Student: The target is a haem-binding uptake Tiki superfamily ChaN domain-containing protein from Bacteroidales.

Target sequence: MYQNNKQNGKMKKILVSLICCLTATLGWAQEKNAYTLFDAQGNRVDYTQMMDVLERQDVVFIGEIHNCPIAHWMEYEIVKDLYDRHGDRLMIGAEMFERDNQLILDEYLAGMITPERFNAEAKLWPNYKTDYSPIVEFAKEHKIPFVATNVARRYANMVAKGGFEALDGLSDEAKRYIAPLPLNYVPNKSVDEYFGAMKMPGMKQSAAENLSKAQAVKDATMAWSIAERMQSKLVHMNGNFHSTDHCGIITYLNQYRPGLKIGTVEVIRQENTDKLDPEALGKADFFICVPKDMTSTF

Starting minibinder: GMTAEELLAAFDREVDALTAKHSGQQGDVIDSPRFNPGDPKAEAQIAAIMEEHARLYEPLVEKYERLLREEARRRARRRRR

The two are predicted to dock like this:
Amino acid sequence: MYQNNKQNGKMKKILVSLICCLTATLGWAQEKNAYTLFDAQGNRVDYTQMMDVLERQDVVFIGEIHNCPIAHWMEYEIVKDLYDRHGDRLMIGAEMFERDNQLILDEYLAGMITPERFNAEAKLWPNYKTDYSPIVEFAKEHKIPFVATNVARRYANMVAKGGFEALDGLSDEAKRYIAPLPLNYVPNKSVDEYFGAMKMPGMKQSAAENLSKAQAVKDATMAWSIAERMQSKLVHMNGNFHSTDHCGIITYLNQYRPGLKIGTVEVIRQENTDKLDPEALGKADFFICVPKDMTSTF
Amino acid sequence: GMTAEELLAAFDREVDALTAKHSGQQGDVIDSPRFNPGDPKAEAQIAAIMEEHARLYEPLVEKYERLLREEARRRARRRRR
């Protein structure tokens, strides 16, 4: 049988090739993916394809779902790989740290204060230890500058209650922790639609608008922090809402530092992770798609 | 009793207080450090605030509609006399 004529030998080679293709495909299909990656048009991409694009940007925004463990792990992996590609040119920024706490963050990263003092005084998010400390520790180890980009929550709260005018009474010192005022405010349609759906009977239109304006002061302040501090490359972590549609932070960053090349990543939860939901198309340059029932860190 | 003008002003004051309270609560959820639009827990908090608002607003409207109807009847009786 193995001594068949040349035609039988060709048939056996073709059959072996087909079987190898089938077994490779079946082996791949047996793995249960924690995530899948898509580009803006819904094409599947691999991690290397995404990173090749992201490394060429001046600023990369990694949007997250705040309680998604895959989001935090992928932020860590992307930061590490951008550092491997850019070295000392890389800076990190994050929504999770507020401008008026930059000093204590710098002191911690420089090794001047203990982890105990940092944890007690830095006003860290409750999930810091599990979700963000790996990135902060990576920055500390590699001396990567880390920018506390966000406005203090109390100032966003003032705007939510009284509009931008609520900030007029702040001291010059306090205003240093906010984007330059007055903002060149740009309404955000997706933000306005989201808060428009929250309007309650008897609620004034100005009250709904103030919720959108509170987001704008966060976005503008994060953008200002990036514009002030970045030198070459910056990766920024934020909730999806602050970078989706190349809006939010990006709207104001383009005002303060026009001409930057900007890439965005967004995390989404879907029932079917094999195909990007049509509603997501174009909202980010890349999507990290996780199962809808993925566990939550809180 | 109160005139129609006084009743409408009282209604406006009660509605303003109710909306200020509940819009403040919405703002507190949105300003929380882990707020993310579309997160089921955050959406449930916002929905609960809106449901509570509707629950308190509806009787408020009914109260002042009744009071305004009673005032209108008193005004009509005074005109006949």
């Amino acid at each position: 049988m193995y001594q068949n004529n040349k035609q039988n030998g060709k048939m056996k080679k073709i059959l072996v090739s087909l079987i190898c293709c089938l077994t490779a495909t079946l082996g791949w299909a047996q793995e249960k993916n924690a995530y899948t990656l898509f580009d803006a048009q819904g094409n599947r991409v691999d991690y290397t394809q995404m990173m090749d694009v992201l490394e060429r940007q001046d600023v990369v925004f990694i949007g997250e779902i705040h309680n998604c463990p895959i989001a935090h792990w992928m932020e860590y992996e992307i930061v590490k790989d951008l550092y491997d590609r850019h070295g000392d040119r890389l800076m990190i920024g994050a929504e999770m740290f507020e401008r008026d706490n930059q000093l204590i963050l710098d002191e911690y990263l420089a090794g001047m204060i203990t982890p105990e003092r940092f944890n007690a005084e830095a006003k860290l998010w409750p999930n810091y230890k599990t979700d963000y400390s790996p990135i902060v520790e990576f920055a500390k180890e590699h001396k990567i500058p880390f920018v506390a980009t966000n406005v203090a929550r109390r100032y966003a709260n003032m705007v939510a209650k009284g509009g931008f005018e609520a900030l007029d009474g702040l001291s010059d010192e306090a205003k240093r922790y906010i984007a330059p005022l007055p903002l060149n405010y740009v309404p955000n349609k997706s933000v306005d639609e989201y808060f428009g759906a929250m309007k309650m009977p008897g609620m004034k239109q100005s009250a709904a608008e103030n919720l959108s304006k509170a987001q704008a002061v966060k976005d503008a302040t994060m953008a200002w922090s990036i514009a002030e501090r970045m030198q070459s490359k910056l990766v920024h972590m934020n909730g999806n809402f602050h970078s989706t549609d190349h809006c939010g932070i990006i709207t104001y960053l383009n005002q303060y530092r026009p001409g930057l090349k900007i890439g965005t990543v967004e995390v989404i939860r879907q029932e079917n992770t094999d195909k990007l939901d049509p509603e997501a198309l174009g909202k980010a340059d890349f999507f990290i798609c996780v199962p809808k029932d993925m566990t939550s860190t809180f | 009793g109160m005139t129609a003008e006084e009743l409408l002003a009282a209604f406006d004051r009660e509605v303003d207080a109710l909306t200020a309270k509940h819009s403040g609560q919405q703002g507190d959820v949105i300003d929380s450090p882990r707020f993310n639009p579309g997160d089921p827990k955050a959406e449930a908090q916002i929905a609960a605030i809106m449901e509570e608002h509707a629950r308190l607003y509806e009787p408020l409207v009914e109260k002042y509609e009744r009071l305004l109807r009673e005032e209108a009847r008193r005004r009509a009786r005074r005109r006949r006399r």

Tutor: The structures and binding effects here come from prediction, so they are plausible estimates rather than measurements.

Student: What do P37Q and K41R do together?

Tutor: They are expected to hurt. The binder's loop residue Pro37 rests against the target's Tyr194 and Phe241, whereas glutamine lies by Ile65, His66 and Asn67. In the binder's second helix, Arg41 loses the hydrogen bond that lysine makes to the target's Phe298 backbone. Other loop contacts go too, so neither mutation can be blamed alone. The starting design remains the current lead.

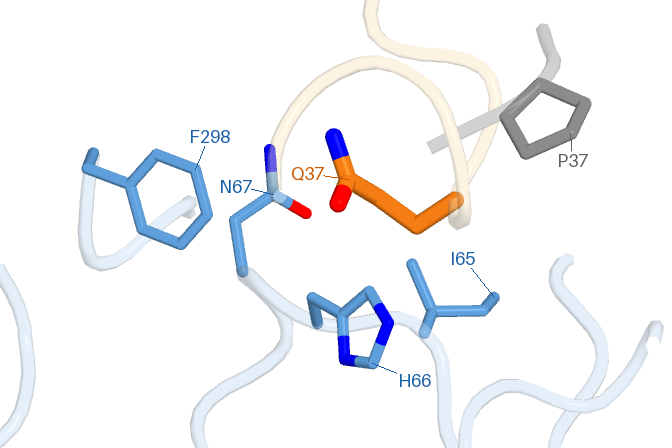
P37Q near target Ile65, His66 and Asn67, with the old binder overlaid on the new pose; old side chains are gray, new ones orange and target residues blue. Throughout, dashed lines are the polar contacts of just the one model drawn; only those that persist from model to model count as bonds in the text.

Student: What about N36Q?

Tutor: This candidate is more likely to bind, by the model, and becomes the current lead. Asn36, in the binder's loop, contacts the target's His66. Glutamine, one carbon longer, also reaches Ile65 and hydrogen-bonds to the His66 backbone. That reach may outweigh the loss of a backbone hydrogen bond from binder Phe35 to His66.

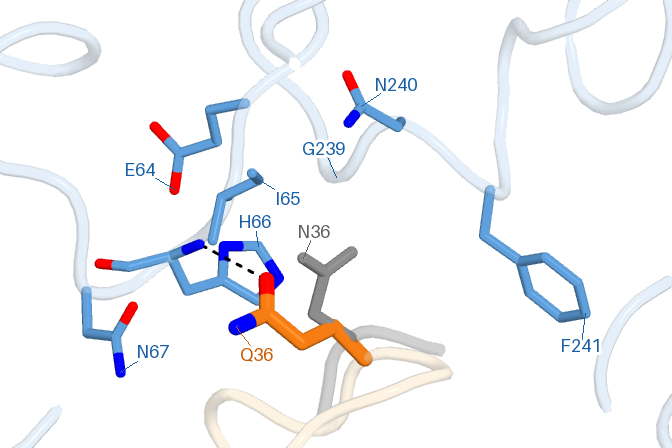
N36Q beside target Ile65 and His66.

Student: And F35D with P37F?

Tutor: The pair is expected to hurt, so the current lead stays. The binder's Phe35 lies against the target's Tyr194. Aspartate gives that up and brings a negative charge near the target's Glu95, probably a repulsive arrangement. Phe37 keeps proline's partners, but binder Glu43 loses its hydrogen bond to Tyr194. Asp35 is a plausible culprit, though its effect isn't isolated.

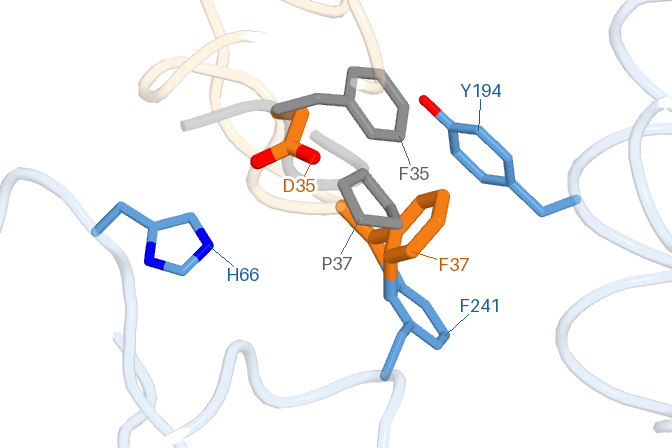
F35D and P37F with target His66, Tyr194 and Phe241.

Student: How do G27V and F35W fare?

Tutor: They are expected to help, and both join Gln36 in the current lead. In the binder's first helix, valine fills space against the target's Ala160 and Lys161, where glycine offers almost nothing. Tryptophan extends position 35 from the target's Tyr194 to Phe195 and Phe241, as a larger ring might in an aromatic cluster. Binder Asp31 also gains a hydrogen bond to target Asn157. Either mutation could supply the benefit, or both.

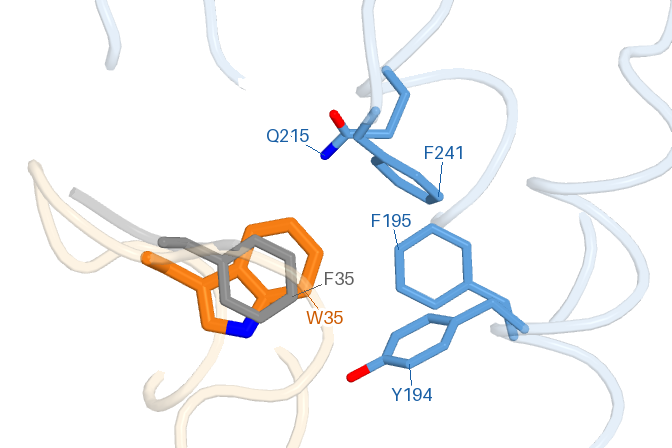
F35W among target Tyr194, Phe195 and Phe241.

Student: What happens with I30T?

Tutor: Predicted binding is about the same, and the mutation isn't kept. Ile30, in the binder's first helix, nestles against the target's Phe195, Met198 and Leu211. The smaller, more polar threonine only grazes them. The contacts don't explain why that costs so little.

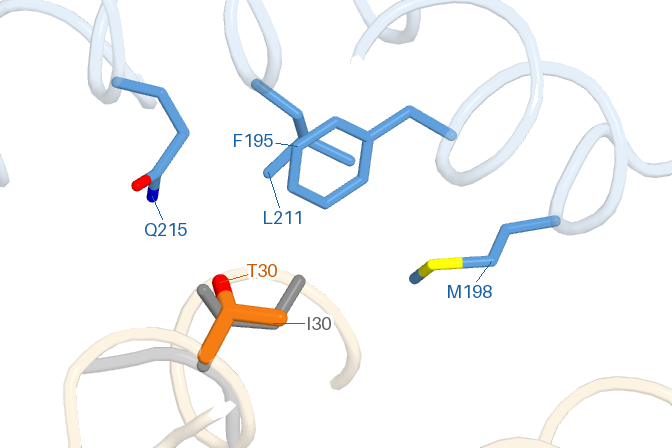
I30T facing target Phe195, Met198 and Leu211.

Student: And S23H, in the same helix?

Tutor: The model sees no real change, so serine stays. It hardly reaches the target, while histidine meets the target's Met203 and Ala207 and hydrogen-bonds to the Ala207 backbone. Binder Gln26 loses its packing against target Met198, which may offset the gain.

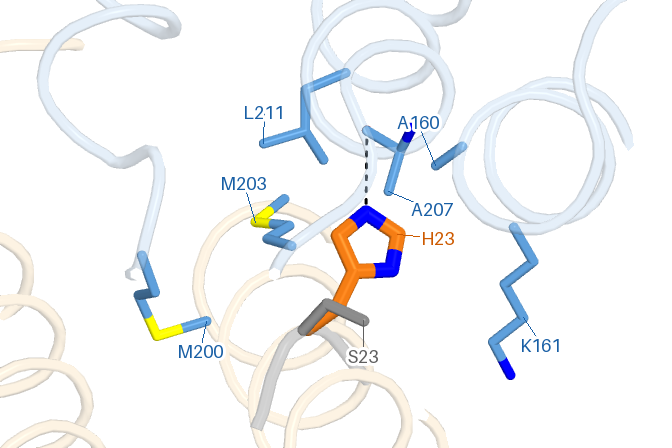
S23H near target Met203 and Ala207.

Student: What does D31M do?

Tutor: It is expected neither to help nor to hurt, and is set aside. The binder's Asp31 touches the target's Arg153 and hydrogen-bonds to Asn157. Methionine instead lies along Ala156, Asn157 and Ala160, so nonpolar contact may compensate for the missing bond.

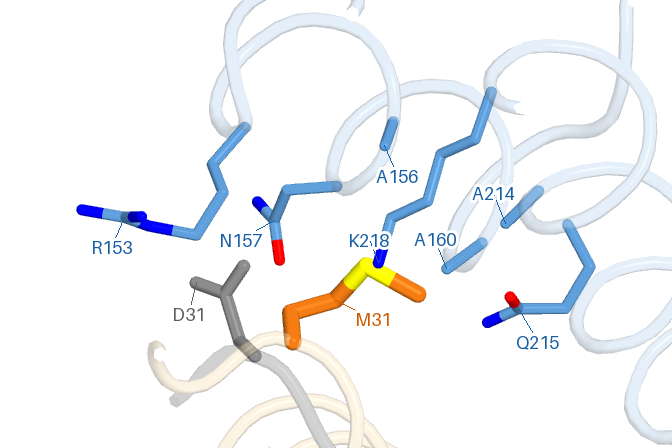
D31M alongside target Ala156, Asn157 and Ala160.

Student: What about S23Q with P37I?

Tutor: This candidate is less likely to bind, by the model, and both mutations are dropped. Gln23 reaches the target's Met203 and Ala207, much as histidine does. Ile37 leaves Tyr194 and Phe241 for the target's Trp125 and Phe298, while binder Gln26 and Ile30 lose packing with target Met198. Proline's ring restricts the backbone, so removing it may unsettle the loop, though Gln23 could contribute.

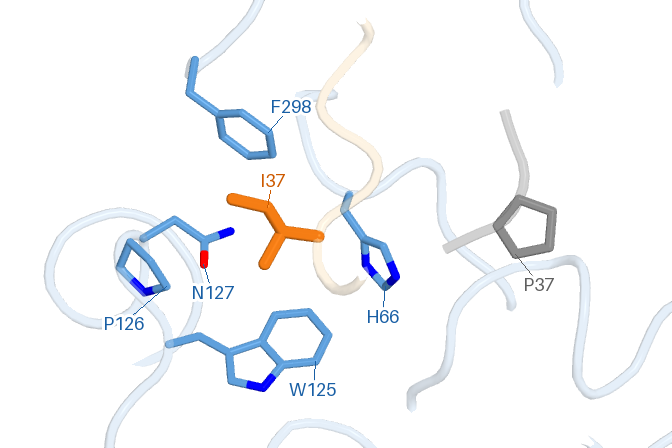
P37I near target Trp125 and Phe298, with the old binder overlaid on the new pose.

Student: And V27I?

Tutor: The candidate is about as likely to bind as the current lead, which keeps valine. Isoleucine retains the target's Ala160 and Lys161 and adds Leu211, while binder Asp31 loses packing with target Asn157. Either branched side chain seems to fit.

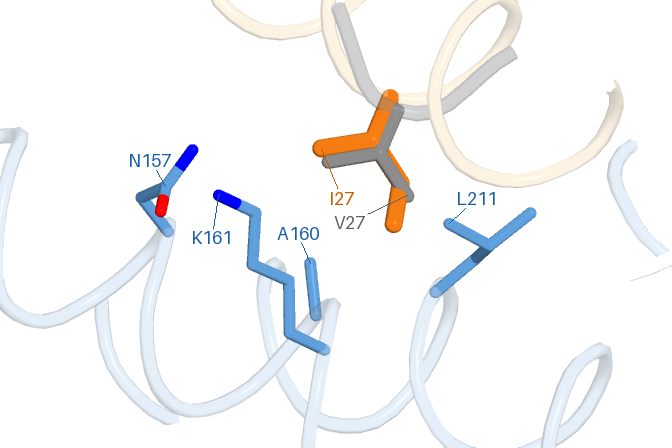
V27I with target Ala160, Lys161 and Leu211.

Student: How does R34F fare?

Tutor: It makes little predicted difference and isn't carried forward. The binder's loop residue Arg34 stretches across the target's Trp125, Pro126, Asn127 and Phe298. Phenylalanine keeps all but Trp125, suggesting that this spot doesn't need a positive charge.

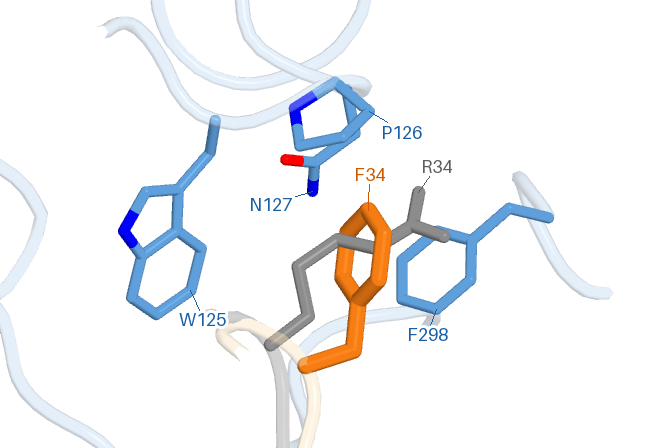
R34F by target Trp125, Pro126, Asn127 and Phe298.

Student: What about E43D?

Tutor: The modelled outlook is essentially unchanged, so glutamate stays. From the binder's second helix, both acids hydrogen-bond to the target's Tyr194. The shorter one apparently reaches well enough.

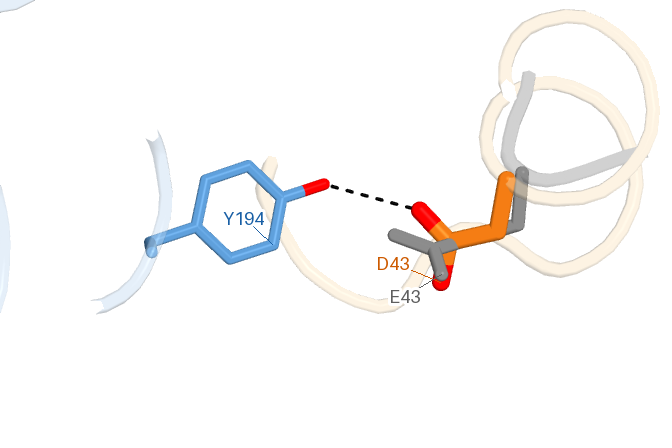
E43D next to target Tyr194.

Student: And W35L with P37L?

Tutor: They are expected to hurt a great deal, and neither is kept. Leu35 only brushes the target's Tyr194, losing tryptophan's contact with Phe195 and Phe241. Leu37 also leaves Tyr194 and Phe241, settling by the target's His66, Trp125, Pro126, Asn127 and Phe298. With both positions off the aromatic cluster, the loop probably loses its anchor. A new salt bridge from binder Asp28 to target Lys161 doesn't make up for it.

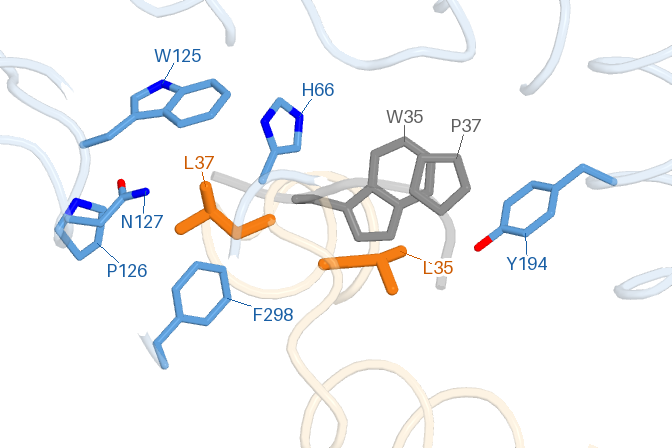
W35L and P37L with target Trp125, Tyr194 and Phe298, the old binder overlaid on the new pose.

Student: What does T19D do?

Tutor: By the model, it makes binding less likely, so threonine stays. Thr19, in the binder's first helix, sits against the target's Gly202 and Met203. Aspartate trades Gly202 for Ala207 and hydrogen-bonds to the Lys204 backbone, and binder Asp12 gains a salt bridge to that lysine. However, binder Val15, Val27 and Ile30 lose contact with target Gly202, Lys161 and Leu211, respectively. The new polar contacts seem to come at the expense of the helix's fit.

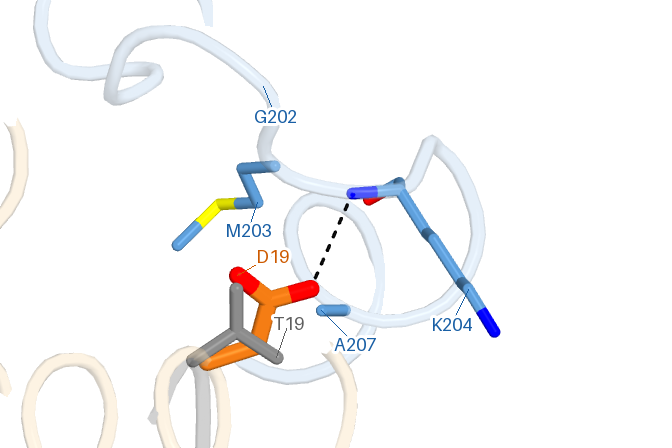
T19D near target Gly202, Met203, Lys204 and Ala207, with the old binder overlaid on the new pose.

Student: How about D31P and I46A?

Tutor: This candidate is far less likely to bind, by the model, and is discarded. Pro31 exchanges the target's Arg153 and Asn157 for a backbone hydrogen bond to Lys218. In the binder's second helix, Ala46 scarcely reaches the target's Met198, which isoleucine covers. The binder shifts, and its Gln26 loses the hydrogen bond to the Met198 backbone. Since methionine is tolerated at 31, losing aspartate is an unlikely explanation. Proline may distort the helix, alanine may leave a gap, or both.

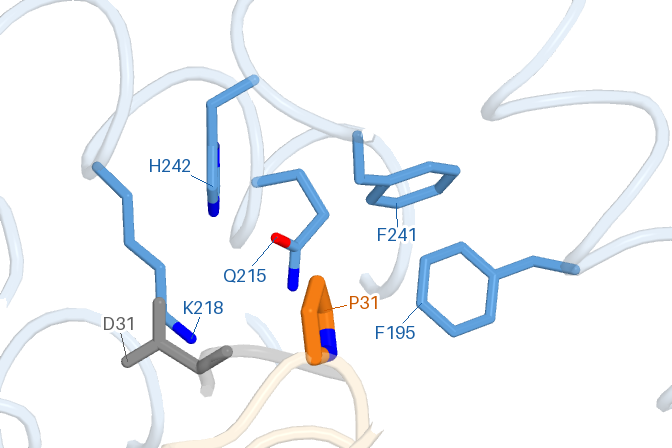
D31P near target Gln215 and Lys218, with the old binder overlaid on the new pose.

Student: And R80G?

Tutor: No real effect is expected, and the current lead stands. Position 80 lies at the end of the binder's second helix, where neither residue makes lasting contact with the target.

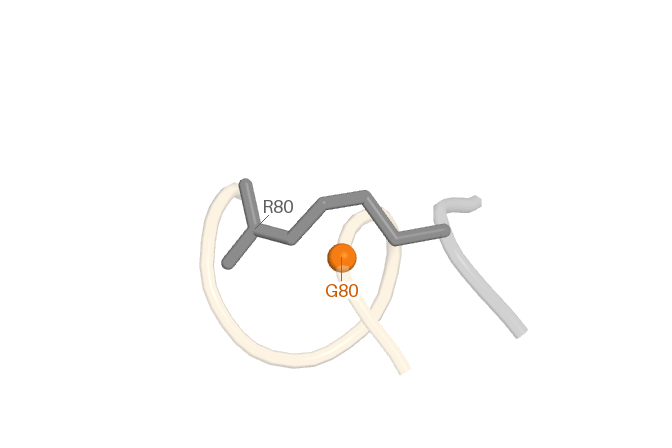
R80G, with no target residue close enough to draw.

Student: What do R34Y and Q36D do?

Tutor: Together they leave predicted binding about level, and aren't adopted. Tyr34 keeps the target's Pro126 and Phe298 but loses Trp125 and Asn127. Asp36 loses Ile65 yet preserves the hydrogen bond to the His66 backbone, and binder Trp35 gains contact with target Gln215. That preserved bond may matter more than glutamine's length.

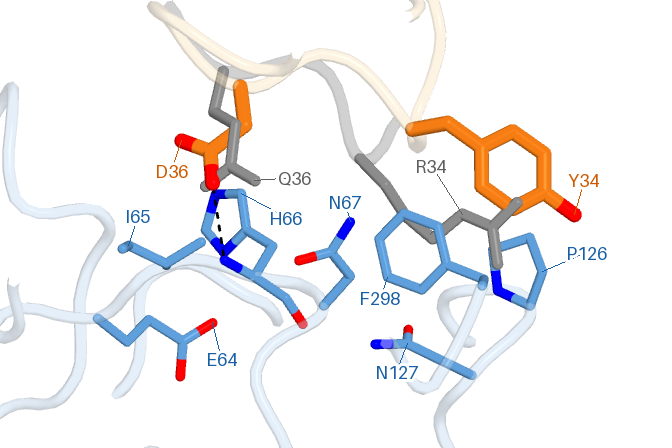
R34Y and Q36D with target Ile65, His66, Pro126 and Phe298.

Student: What about R34H with G38F?

Tutor: They are expected to make little difference, so the current lead holds. His34 keeps arginine's target partners except Asn127. In the binder's loop, Phe38 rests against the target's Tyr194, which glycine only skims, and forms a backbone hydrogen bond to it. Meanwhile, binder Trp35 loses target Phe241 and binder Gln26 loses packing with target Met198, so gains and losses may cancel.

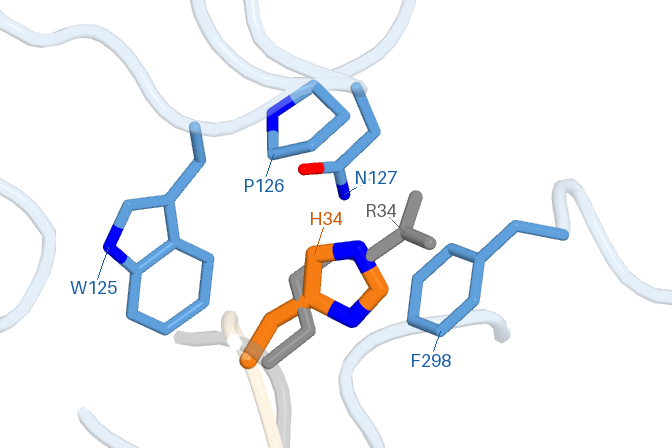
R34H beside target Trp125, Pro126 and Phe298.

Student: Which design is best overall?

Tutor: The one carrying G27V, F35W and N36Q. By the model, it is far more likely to bind than the starting design, and its interface is predicted with confidence.

Final sequence: GMTAEELLAAFDREVDALTAKHSGQQVDVIDSPRWQPGDPKAEAQIAAIMEEHARLYEPLVEKYERLLREEARRRARRRRR

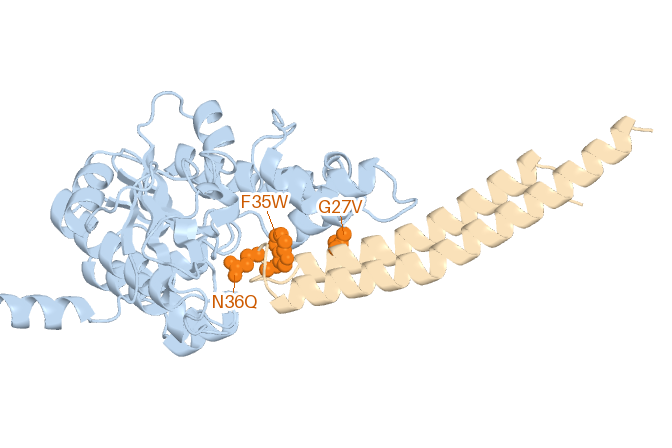
The final complex, with the target pale blue, the binder pale orange and the mutated side chains as orange spheres.

Student: So what does this target want from a binder?

Tutor: The predictions favor a loop anchored on the target's Tyr194, Phe195 and Phe241, with a large aromatic at binder position 35 and proline at 37. Every candidate replacing that proline fares worse, though always alongside another mutation. Position 36 suits a polar side chain that hydrogen-bonds to the target's His66 backbone.

On the binder's helices, they favor a branched nonpolar residue at 27 against target Ala160 and Lys161, and threonine at 19 against Gly202 and Met203. Binder Gln26, Ile46 and Met50 surround the target's Met198 and look worth keeping, though none is changed alone. Binder positions 23, 30, 31, 34 and 43 tolerate some substitution.

The predictions argue against aspartate at 19 and, from paired mutations, against aspartate or leucine at 35 and proline at 31 with alanine at 46. Extra contacts bring little expected benefit when they displace existing ones.